# Mutating an antibody against a putative pterin-4-alpha-carbinolamine dehydratase

The binder covers a mostly helical surface, where charged, polar and hydrophobic side chains lie close together along one helix and near the target's C-terminus. The target is a putative pterin-4-alpha-carbinolamine dehydratase from Pseudomonadota, and the binder is an antibody Fv. Nothing here comes from an assay: every structure and every effect on binding is a model's prediction.

Target sequence: MSEDLASQTCTPCRGGVPPLTPDEAEALLPQAPGWDLVDGATRLERRFSFANFAEALAFVDRVGQLAEEQGHHPEISFGWGHATVSWRTKKIKGLHRNDFIMAVRSGELVG

Starting design: VH: EVQLVQSGAEVKKPGESLKISCKGSGYTFIKQFFHWVRQAPGQRLEWMGSIDELTKKPAYNQKFKDRFVFSLDTSVSTAYLQISSLKAEDTAVYYCARWNRFGLAYWGQGTTVTVSS VL: DIQMTQSPSSVSASVGDRVTITCSASQGINKNVNWYQQKPGKAPKLLIYHASNLQSGVPSRFSGSGSGTDFTLTISSLQPEDFATYYCQYHGLLRATFGGGTKLEIK

Modelled complex:
């Protein structure tokens, strides 16, 4: 039975749900290559590289469209030739399975 | 002022192949998606899939994964749909459409494909 | 995959009538529904996006509503040019699904 994160969709995260523990987050991380656990495993972060500003902007726009579709939103910074995407779940002050789903799916928006 | 112009009608026999072109113009610099939509005579619209202008990666409706190939030539702003091993059931109008972040706002005129012995 | 069930399959109505068409999704899809109008021999035309937003150039007699699984398209006062087939569509970045269509015919 496959539990591939790339094929999953976000579900509503209810308040009061505990965030993933660092061990649980580390267990999921192999499914999200290129992503780092940061701030004590409370955030996922990845820096992406592009040839120019237009390509970085196009990538950021696609991540935004995915976020609107899935109802789960990132923090993004970008400039000429780069973008950094950060996932976390504010209402639980940490990571939820949704953050890993979005990390995997947003990472697939590059070639 | 976005326009999509498709190649002309095709009449084919079962087992043959064809390639439909969809040339776009009038875009901004932000790359989006081309979509392909099929409509058999008297039937509903069927979403076939899309291709990403940025990555060149296609995404296919499961029904259309095997004999249908999407591609792009970005140097001439053209998307392509290739259909191999044509069957009579492939008789349809094939539309290309372009995503504008909100919906399929721009459509080609359609390419009528007739497959008959 | 997400299925879109559209009803009715056809409607017979007169100019001036109020018409409502519904579309149901097989699972929650937030407001990720678009509506299209298609006249015979023509490509579809986008009417409504994100469940309720009117596309530029579309008359205000068209409106959309819904969230989650149940969505409606309403034409408040039918005009002669509105006789067409209407489709709902689930939209996602890398996938989409059309409903079965509703043919709106003159009575």
């Amino acid at each position: 039975m496959s539990e591939d994160l790339a094929s999953q969709t976000c579900t509503p995260c209810r308040g009061g749900v505990p965030p993933l523990t660092p061990d649980e987050a580390e267990a999921l991380l192999p499914q999200a290559p290129g992503w780092d656990l940061v701030d004590g495993a409370t955030r996922l972060e990845r820096r992406f590289s592009f040839a120019n500003f237009a390509e970085a902007l196009a990538f950021v726009d696609r991540v935004g469209q995915l976020a609107e579709e899935q109802g789960h939103h990132p923090e993004i910074s970008f400039g000429w030739g780069h973008a950094t995407v950060s996932w976390r779940t504010k209402k639980i002050k940490g990571l939820h399975r949704n953050d890993f789903i979005m990390a995997v799916r947003s990472g697939e928006l590059v070639g | 002022e976005v326009q999509l112009v498709q190649s002309g009608a095709e009449v084919k026999k079962p087992g043959e192949s064809l390639k439909i072109s969809c040339k776009g113009s009038g875009y901004t610099f932000i790359k989006q998606f081309f979509h392909w939509v099929r409509q058999a005579p008297g039937q509903r619209l069927e979403w076939m899939g899309s291709i990403d202008e940025l990555t060149k990666k296609p995404a296919y409706n499961q029904k259309f994964k095997d004999r249908f190939v999407f591609s792009l030539d970005t140097s001439v702003s053209t998307a392509y749909l290739q259909i191999s091993s044509l069957k009579a059931e492939d008789t349809a109008v094939y539309y290309c459409a372009r995503w504008n972040r909100f919906g399929l706002a721009y459509w080609g005129q359609g390419t009528t494909v007739t497959v008959s012995s | 995959d997400i299925q879109m069930t559209q009803s009715p399959s056809s409607v017979s109505a007169s100019v001036g009538d109020r018409v409502t068409i519904t579309c149901s999704a097989s699972q929650g899809i937030n407001k990720n529904v678009n509506w299209y109008q298609q006249k015979p021999g023509k490509a579809p035309k986008l009417l409504i996006y994100h469940a309720s937003n009117l596309q530029s150039g579309v008359p205000s007699r068209f409106s959309g509503s819904g969230s989650g699984t149940d969505f409606t398209l309403t034409i408040s006062s039918l005009q002669p040019e509105d006789f067409a087939t209407y489709y709902c569509q689930y939209h996602g970045l890398l996938r989409a699904t059309f409903g079965g269509g509703t043919k709106l015919e003159i009575k």

Numbering is sequential along each chain. Binder residues carry the label VH or VL, and unlabelled residues belong to the target. In each round, a script mutates the running best.

## Round 1: VH Phe29→Met and VH Leu54→Tyr

VH Phe29, in CDR-H1, rests against Ala54 and Leu57. VH Leu54, in CDR-H2, covers Glu55, Ala58, Phe59 and Arg62. With both mutations introduced, predicted affinity holds about steady, and neither is kept.

The methionine finds no stable contact, while the tyrosine covers the same residues as the leucine. This patch seems to accept a ring, although the two effects could offset each other.

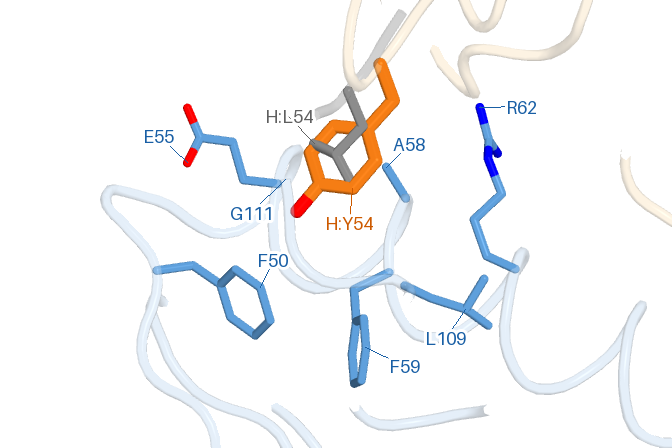
VH Leu54→Tyr near Glu55, Ala58, Phe59 and Arg62, with the old side chain gray, the new one orange and target residues blue. The close-ups each come from a single predicted structure, whose polar contacts are dashed; the discussion ignores those that don't recur across predictions.

## Round 2: VH Phe33→Leu and VL Asn32→Val

VH Phe33, in CDR-H1, lies against Arg62. VL Asn32, in CDR-L1, touches Glu69 and hydrogen-bonds to its backbone. Predicted affinity after these mutations stands above that of the running best, so both are carried forward.

The leucine still meets Arg62, and the valine stays against Glu69 without the hydrogen bond. Nearby, VH Lys31 gains a salt bridge to Glu55. Compact hydrophobic side chains may fit these sites better, but neither mutation can be credited alone.

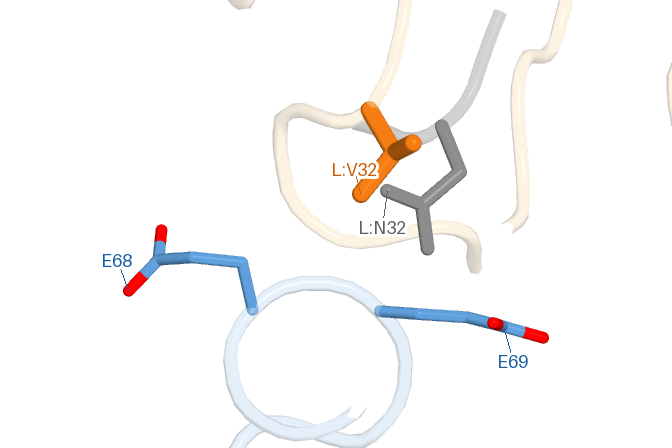
VL Asn32→Val beside Glu68 and Glu69.

## Round 3: VH Asp52→Gln and VH Leu54→Gln

In CDR-H2, VH Asp52 forms a salt bridge with Arg62, and VH Leu54 covers Glu55, Ala58 and Phe59. This pair registers as a large predicted regression from the running best and is dropped.

The variant cannot be placed on the target with confidence. Removing a charge partner and making a hydrophobic contact polar could each contribute.

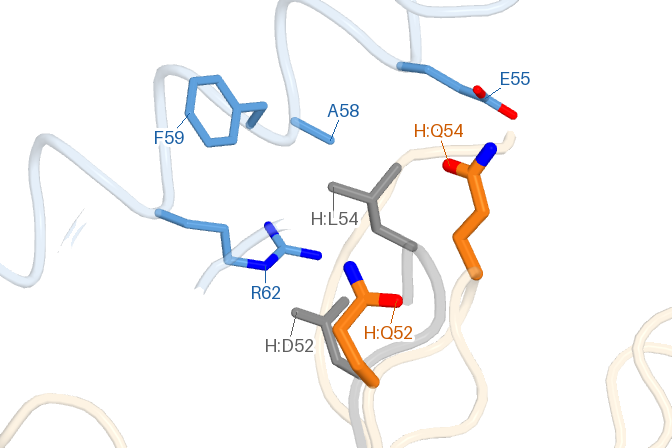
VH Asp52→Gln and VH Leu54→Gln, laid onto the earlier design's pose, with Glu55, Ala58, Phe59 and Arg62.

## Round 4: VH Trp99→Gln

VH Trp99, in CDR-H3, presses against Gln65 and hydrogen-bonds to it. Relative to the running best, the mutant is predicted to bind better, and it takes over.

The glutamine preserves the hydrogen bond, and VL His50 gains one to Glu68. A slimmer side chain probably supplies the polar partner while letting neighbouring loops settle.

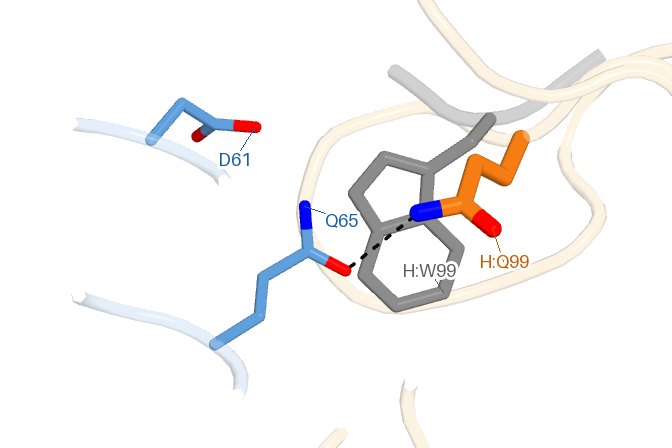
VH Trp99→Gln with Asp61 and Gln65.

## Round 5: VL Leu94→Lys

VL Leu94, in CDR-L3, has no lasting contact with the target. Were the binder to take on lysine here, the predicted result would be a large loss of binding, so the leucine stays.

The lysine only grazes Glu108. Hydrogen bonds disappear from VH Lys57 to Glu108, VL Asn30 to Glu69 and VL His50 to Glu68. These scattered losses suggest that a residue with little direct contact can still influence how the binder sits.

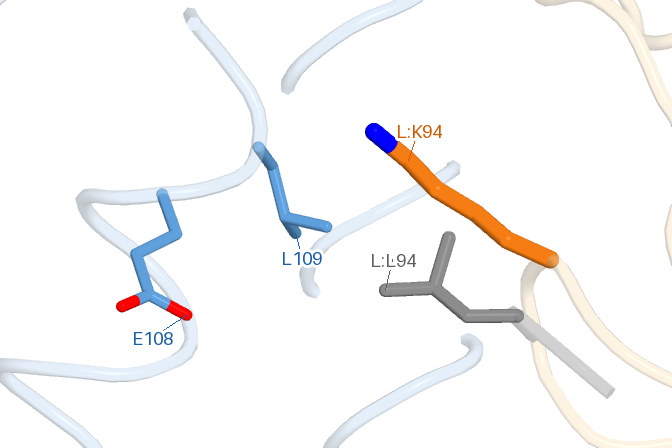
VL Leu94→Lys near Glu108 and Leu109.

## Round 6: VH Gln32→Tyr and VL Leu93→Ile

VH Gln32, in CDR-H1, brushes Asp61, Arg62 and Gln65. VL Leu93, in CDR-L3, nestles against Arg62, Gln65 and Leu109, and its backbone hydrogen-bonds to Glu69. With these mutations introduced, predicted affinity falls sharply, and the pair is discarded.

The tyrosine only skims Arg62. The isoleucine trades Arg62 for Leu66 and keeps its other contacts. VH Leu33 also leaves Arg62, perhaps because the new ring next to it disturbs the loop, but this round cannot separate the mutations.

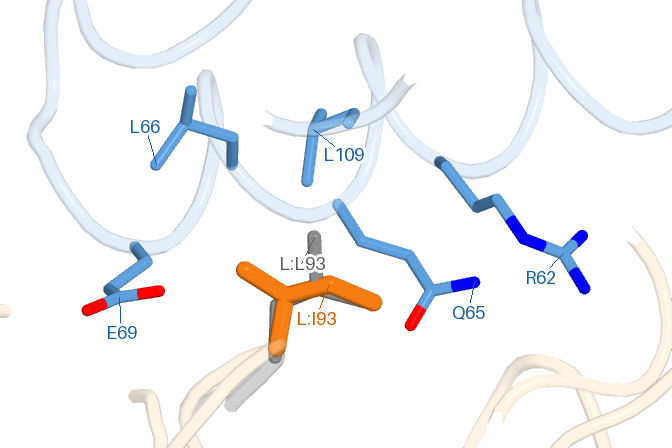
VL Leu93→Ile among Arg62, Gln65, Leu66, Glu69 and Leu109.

## Round 7: VH Asp52→Glu

VH Asp52 is the salt-bridge partner of Arg62. Predicted affinity after this mutation stands far below that of the running best, so the aspartate remains.

Glutamate keeps the bridge, but VH Ile30 loses Ala58, VH Lys31 loses Glu55 and VH Lys57 loses its bond to Glu108. The extra methylene probably displaces the surrounding loops, so matching the charge appears insufficient without matching the reach.

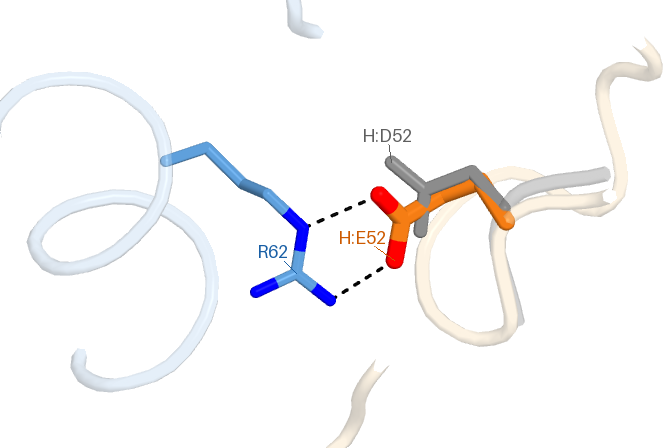
VH Asp52→Glu beside Arg62.

## Round 8: VH Lys31→Arg and VL Tyr90→Ser

VH Lys31, in CDR-H1, pairs with Glu55 and hydrogen-bonds to Arg62 through its backbone. VL Tyr90, in CDR-L3, hydrogen-bonds to Glu69. The computed verdict is a large regression from the running best, and both mutations are dropped.

No reliable binding arrangement emerges. Serine is probably too short to replace the tyrosine's hydroxyl, although the bulkier arginine may also interfere.

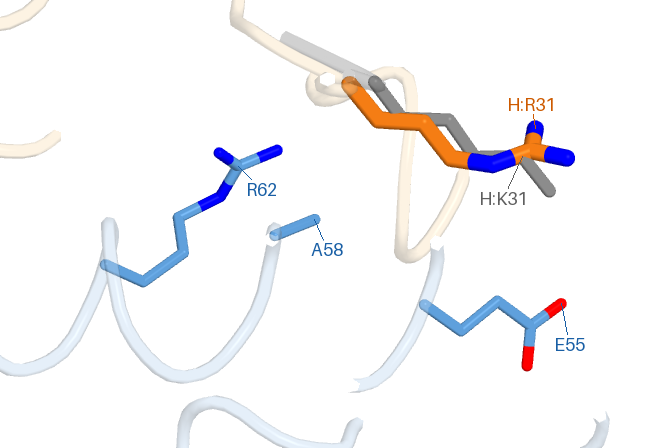
VH Lys31→Arg with Glu55, Ala58 and Arg62.

## Round 9: VH Lys57→Phe

VH Lys57, in CDR-H2, hydrogen-bonds to the backbone of Glu108 and touches Gly111. Relative to the running best, the mutant is expected to bind worse, and it is set aside.

The ring still meets Gly111 but cannot donate a hydrogen bond, and VL Arg95 now sits near the like-charged Arg105. The lost bond is probably only part of the cause, since it also vanishes in round 1 without an evident penalty.

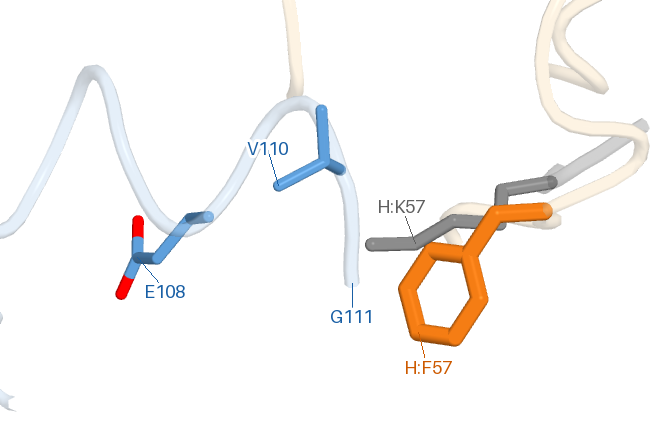
VH Lys57→Phe near Glu108, Val110 and Gly111.

## Round 10: VH Arg101→Gly and VL Leu93→Ile

VH Arg101, in CDR-H3, forms a salt bridge with Asp61. VL Leu93 contacts Arg62, Gln65, Leu109 and Glu69. Were the binder to take on both mutations, the predicted result would be improved binding, so this becomes the running best.

Glycine gives up the bridge, but its backbone hydrogen-bonds to Gln65. The isoleucine adds Leu66 to the leucine's contacts, and VL Leu94 reaches Leu109. Removing a long side chain may let the binder sit closer. Isoleucine is evidently compatible with a predicted gain, which casts suspicion on VH Gln32→Tyr in round 6.

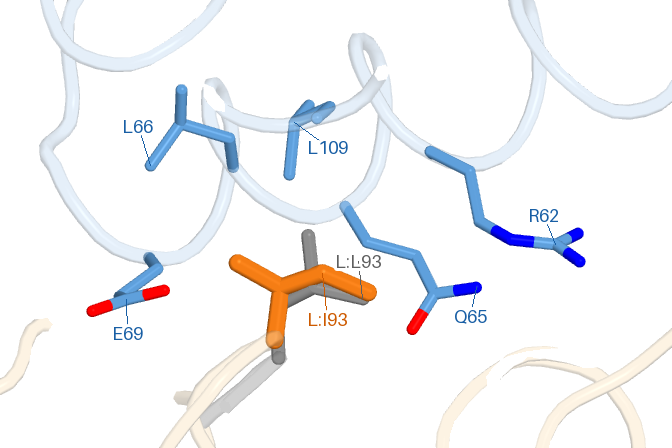
VL Leu93→Ile with Arg62, Gln65, Leu66, Glu69 and Leu109.

## Round 11: VH Gly101→Phe

VH Gly101 meets Gln65 through its backbone hydrogen bond. With phenylalanine introduced, predicted affinity drops steeply, and the glycine is retained.

The ring lies against Gly64, Gln65 and Glu68, but the backbone bond goes, as do contacts with Ala58, Glu108 and Leu109 made by other binder residues. Bulk here probably props the interface open.

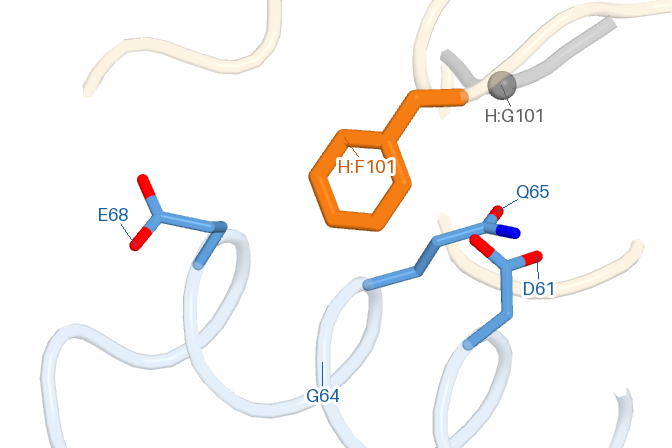
VH Gly101→Phe near Asp61, Gly64, Gln65 and Glu68.

## Round 12: VH Gln99→Arg and VL Ile93→Asp

VH Gln99 hydrogen-bonds to Gln65. VL Ile93 sits against Arg62, Gln65, Leu66 and Leu109, with its backbone bonded to Glu69. Predicted affinity after these mutations stands far below that of the running best, and neither is kept.

The model finds no convincing placement. Burying a carboxylate against leucines is likely to be costly, and the arginine brings positive charge toward the helix bearing Arg62. Either could be responsible.

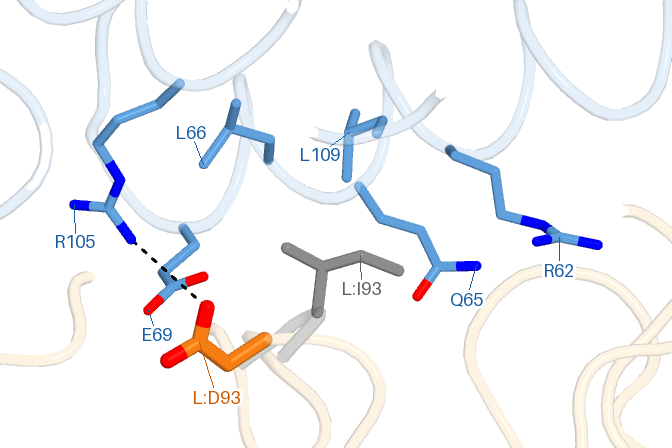
VL Ile93→Asp among Arg62, Gln65, Leu66, Glu69, Arg105 and Leu109.

## Round 13: VL Val32→Leu and VL His50→Lys

VL Val32 touches Glu68 and Glu69. VL His50, in CDR-L2, lies against Glu68 and hydrogen-bonds to it. This pair is a predicted regression from the running best and is dropped.

Lysine forms a salt bridge with Glu68, but the leucine touches only Glu69. The hydrogen bonds from VL Tyr90 and VH Gly101 disappear. The new charge pair apparently fails to make up for a poorer fit.

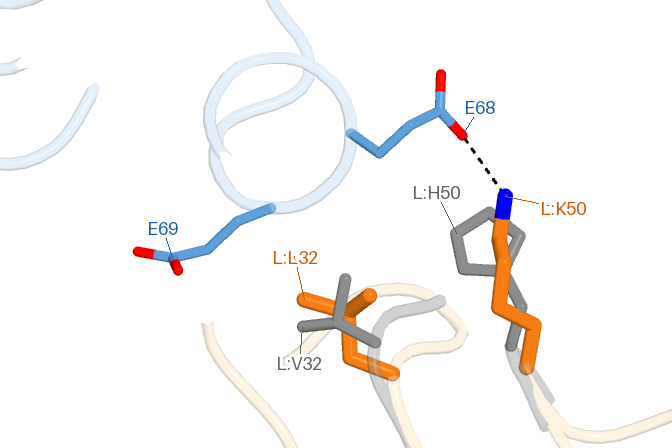
VL Val32→Leu and VL His50→Lys beside Glu68 and Glu69.

## Round 14: VH Leu54→Phe

VH Leu54 covers Glu55, Ala58 and Phe59. Relative to the running best, the mutant is predicted to bind about the same, so the leucine stays.

The ring additionally reaches Phe50, while polar contacts to Glu55, Gln65 and Glu108 lapse elsewhere. Gains and losses may cancel. As in round 1, the patch seems to tolerate an aromatic side chain without rewarding it.

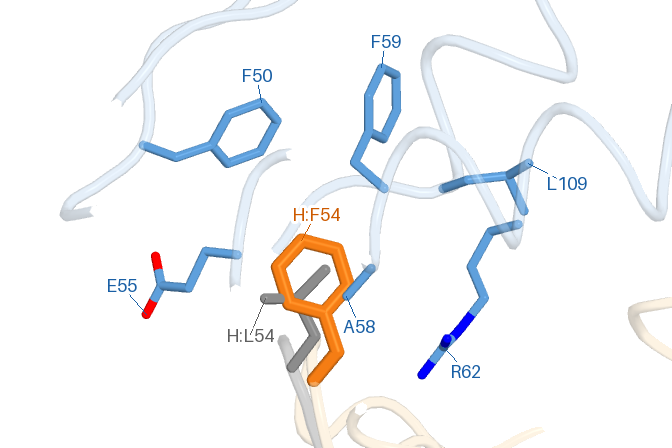
VH Leu54→Phe near Phe50, Glu55, Ala58 and Phe59.

## Round 15: VH Phe29→Tyr and VL Tyr90→Ser

VH Phe29 rests on Ala54, and VL Tyr90 hydrogen-bonds to Glu69. Were the binder to take on both mutations, a large loss of binding would be expected, so neither is carried forward.

The new tyrosine scarcely reaches Ala54, and the serine has no stable target contact. Both variants carrying this serine fare badly, which implicates the loss of VL Tyr90, although that mutation is never tested alone.

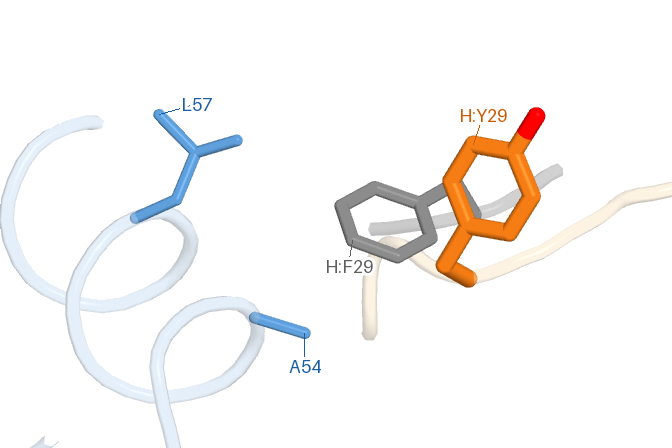
VH Phe29→Tyr near Ala54 and Leu57.

## The final design

The overall best comes from round 10 and carries VH Phe33→Leu, VH Trp99→Gln, VH Arg101→Gly, VL Asn32→Val and VL Leu93→Ile. It is predicted to bind far better than the starting design, with moderate confidence in its modelled interface.

Final sequence: VH: EVQLVQSGAEVKKPGESLKISCKGSGYTFIKQLFHWVRQAPGQRLEWMGSIDELTKKPAYNQKFKDRFVFSLDTSVSTAYLQISSLKAEDTAVYYCARQNGFGLAYWGQGTTVTVSS VL: DIQMTQSPSSVSASVGDRVTITCSASQGINKVVNWYQQKPGKAPKLLIYHASNLQSGVPSRFSGSGSGTDFTLTISSLQPEDFATYYCQYHGILRATFGGGTKLEIK

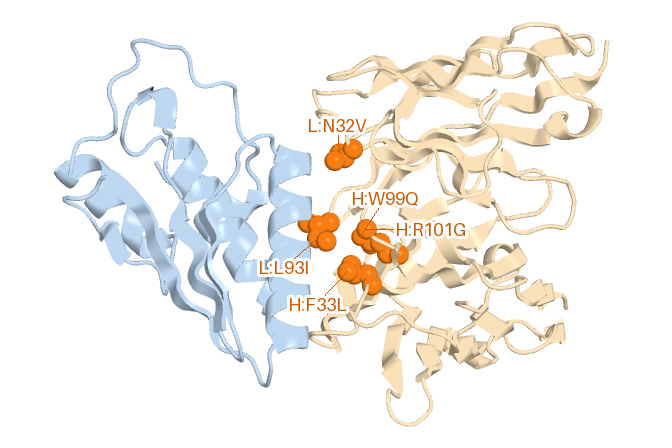
The whole final complex, with the target pale blue, the binder pale orange and side chains that differ from the start as orange spheres.

## What this target wants from a binder

The predictions favor a close fit along the helix from Ala54 to Glu69. Arg62 is best met by a short acid, VH Asp52, with VH Leu33 alongside. Gln65 suits hydrogen bonds from compact partners, VH Gln99 and the backbone of VH Gly101. At Glu68 and Glu69, the favored arrangement combines packing by VL Val32 with hydrogen bonds from VL His50, VL Asn30 and VL Tyr90.

Hydrophobic side chains are favored at VH 54, over Ala58 and Phe59, and at VL 93 and VL 94, around Leu66 and Leu109. Near the C-terminus, VH 57 does better with lysine than with phenylalanine.

The predictions argue against lengthening VH Asp52, placing bulk at VH 101 or putting lysine at VL 94. With less certainty, because these mutations come in pairs, they also disfavor tyrosine at VH 32, serine at VL 90 and aspartate at VL 93. On this surface, an added salt bridge or ring contact appears to be worth little if it unsettles the contacts around it.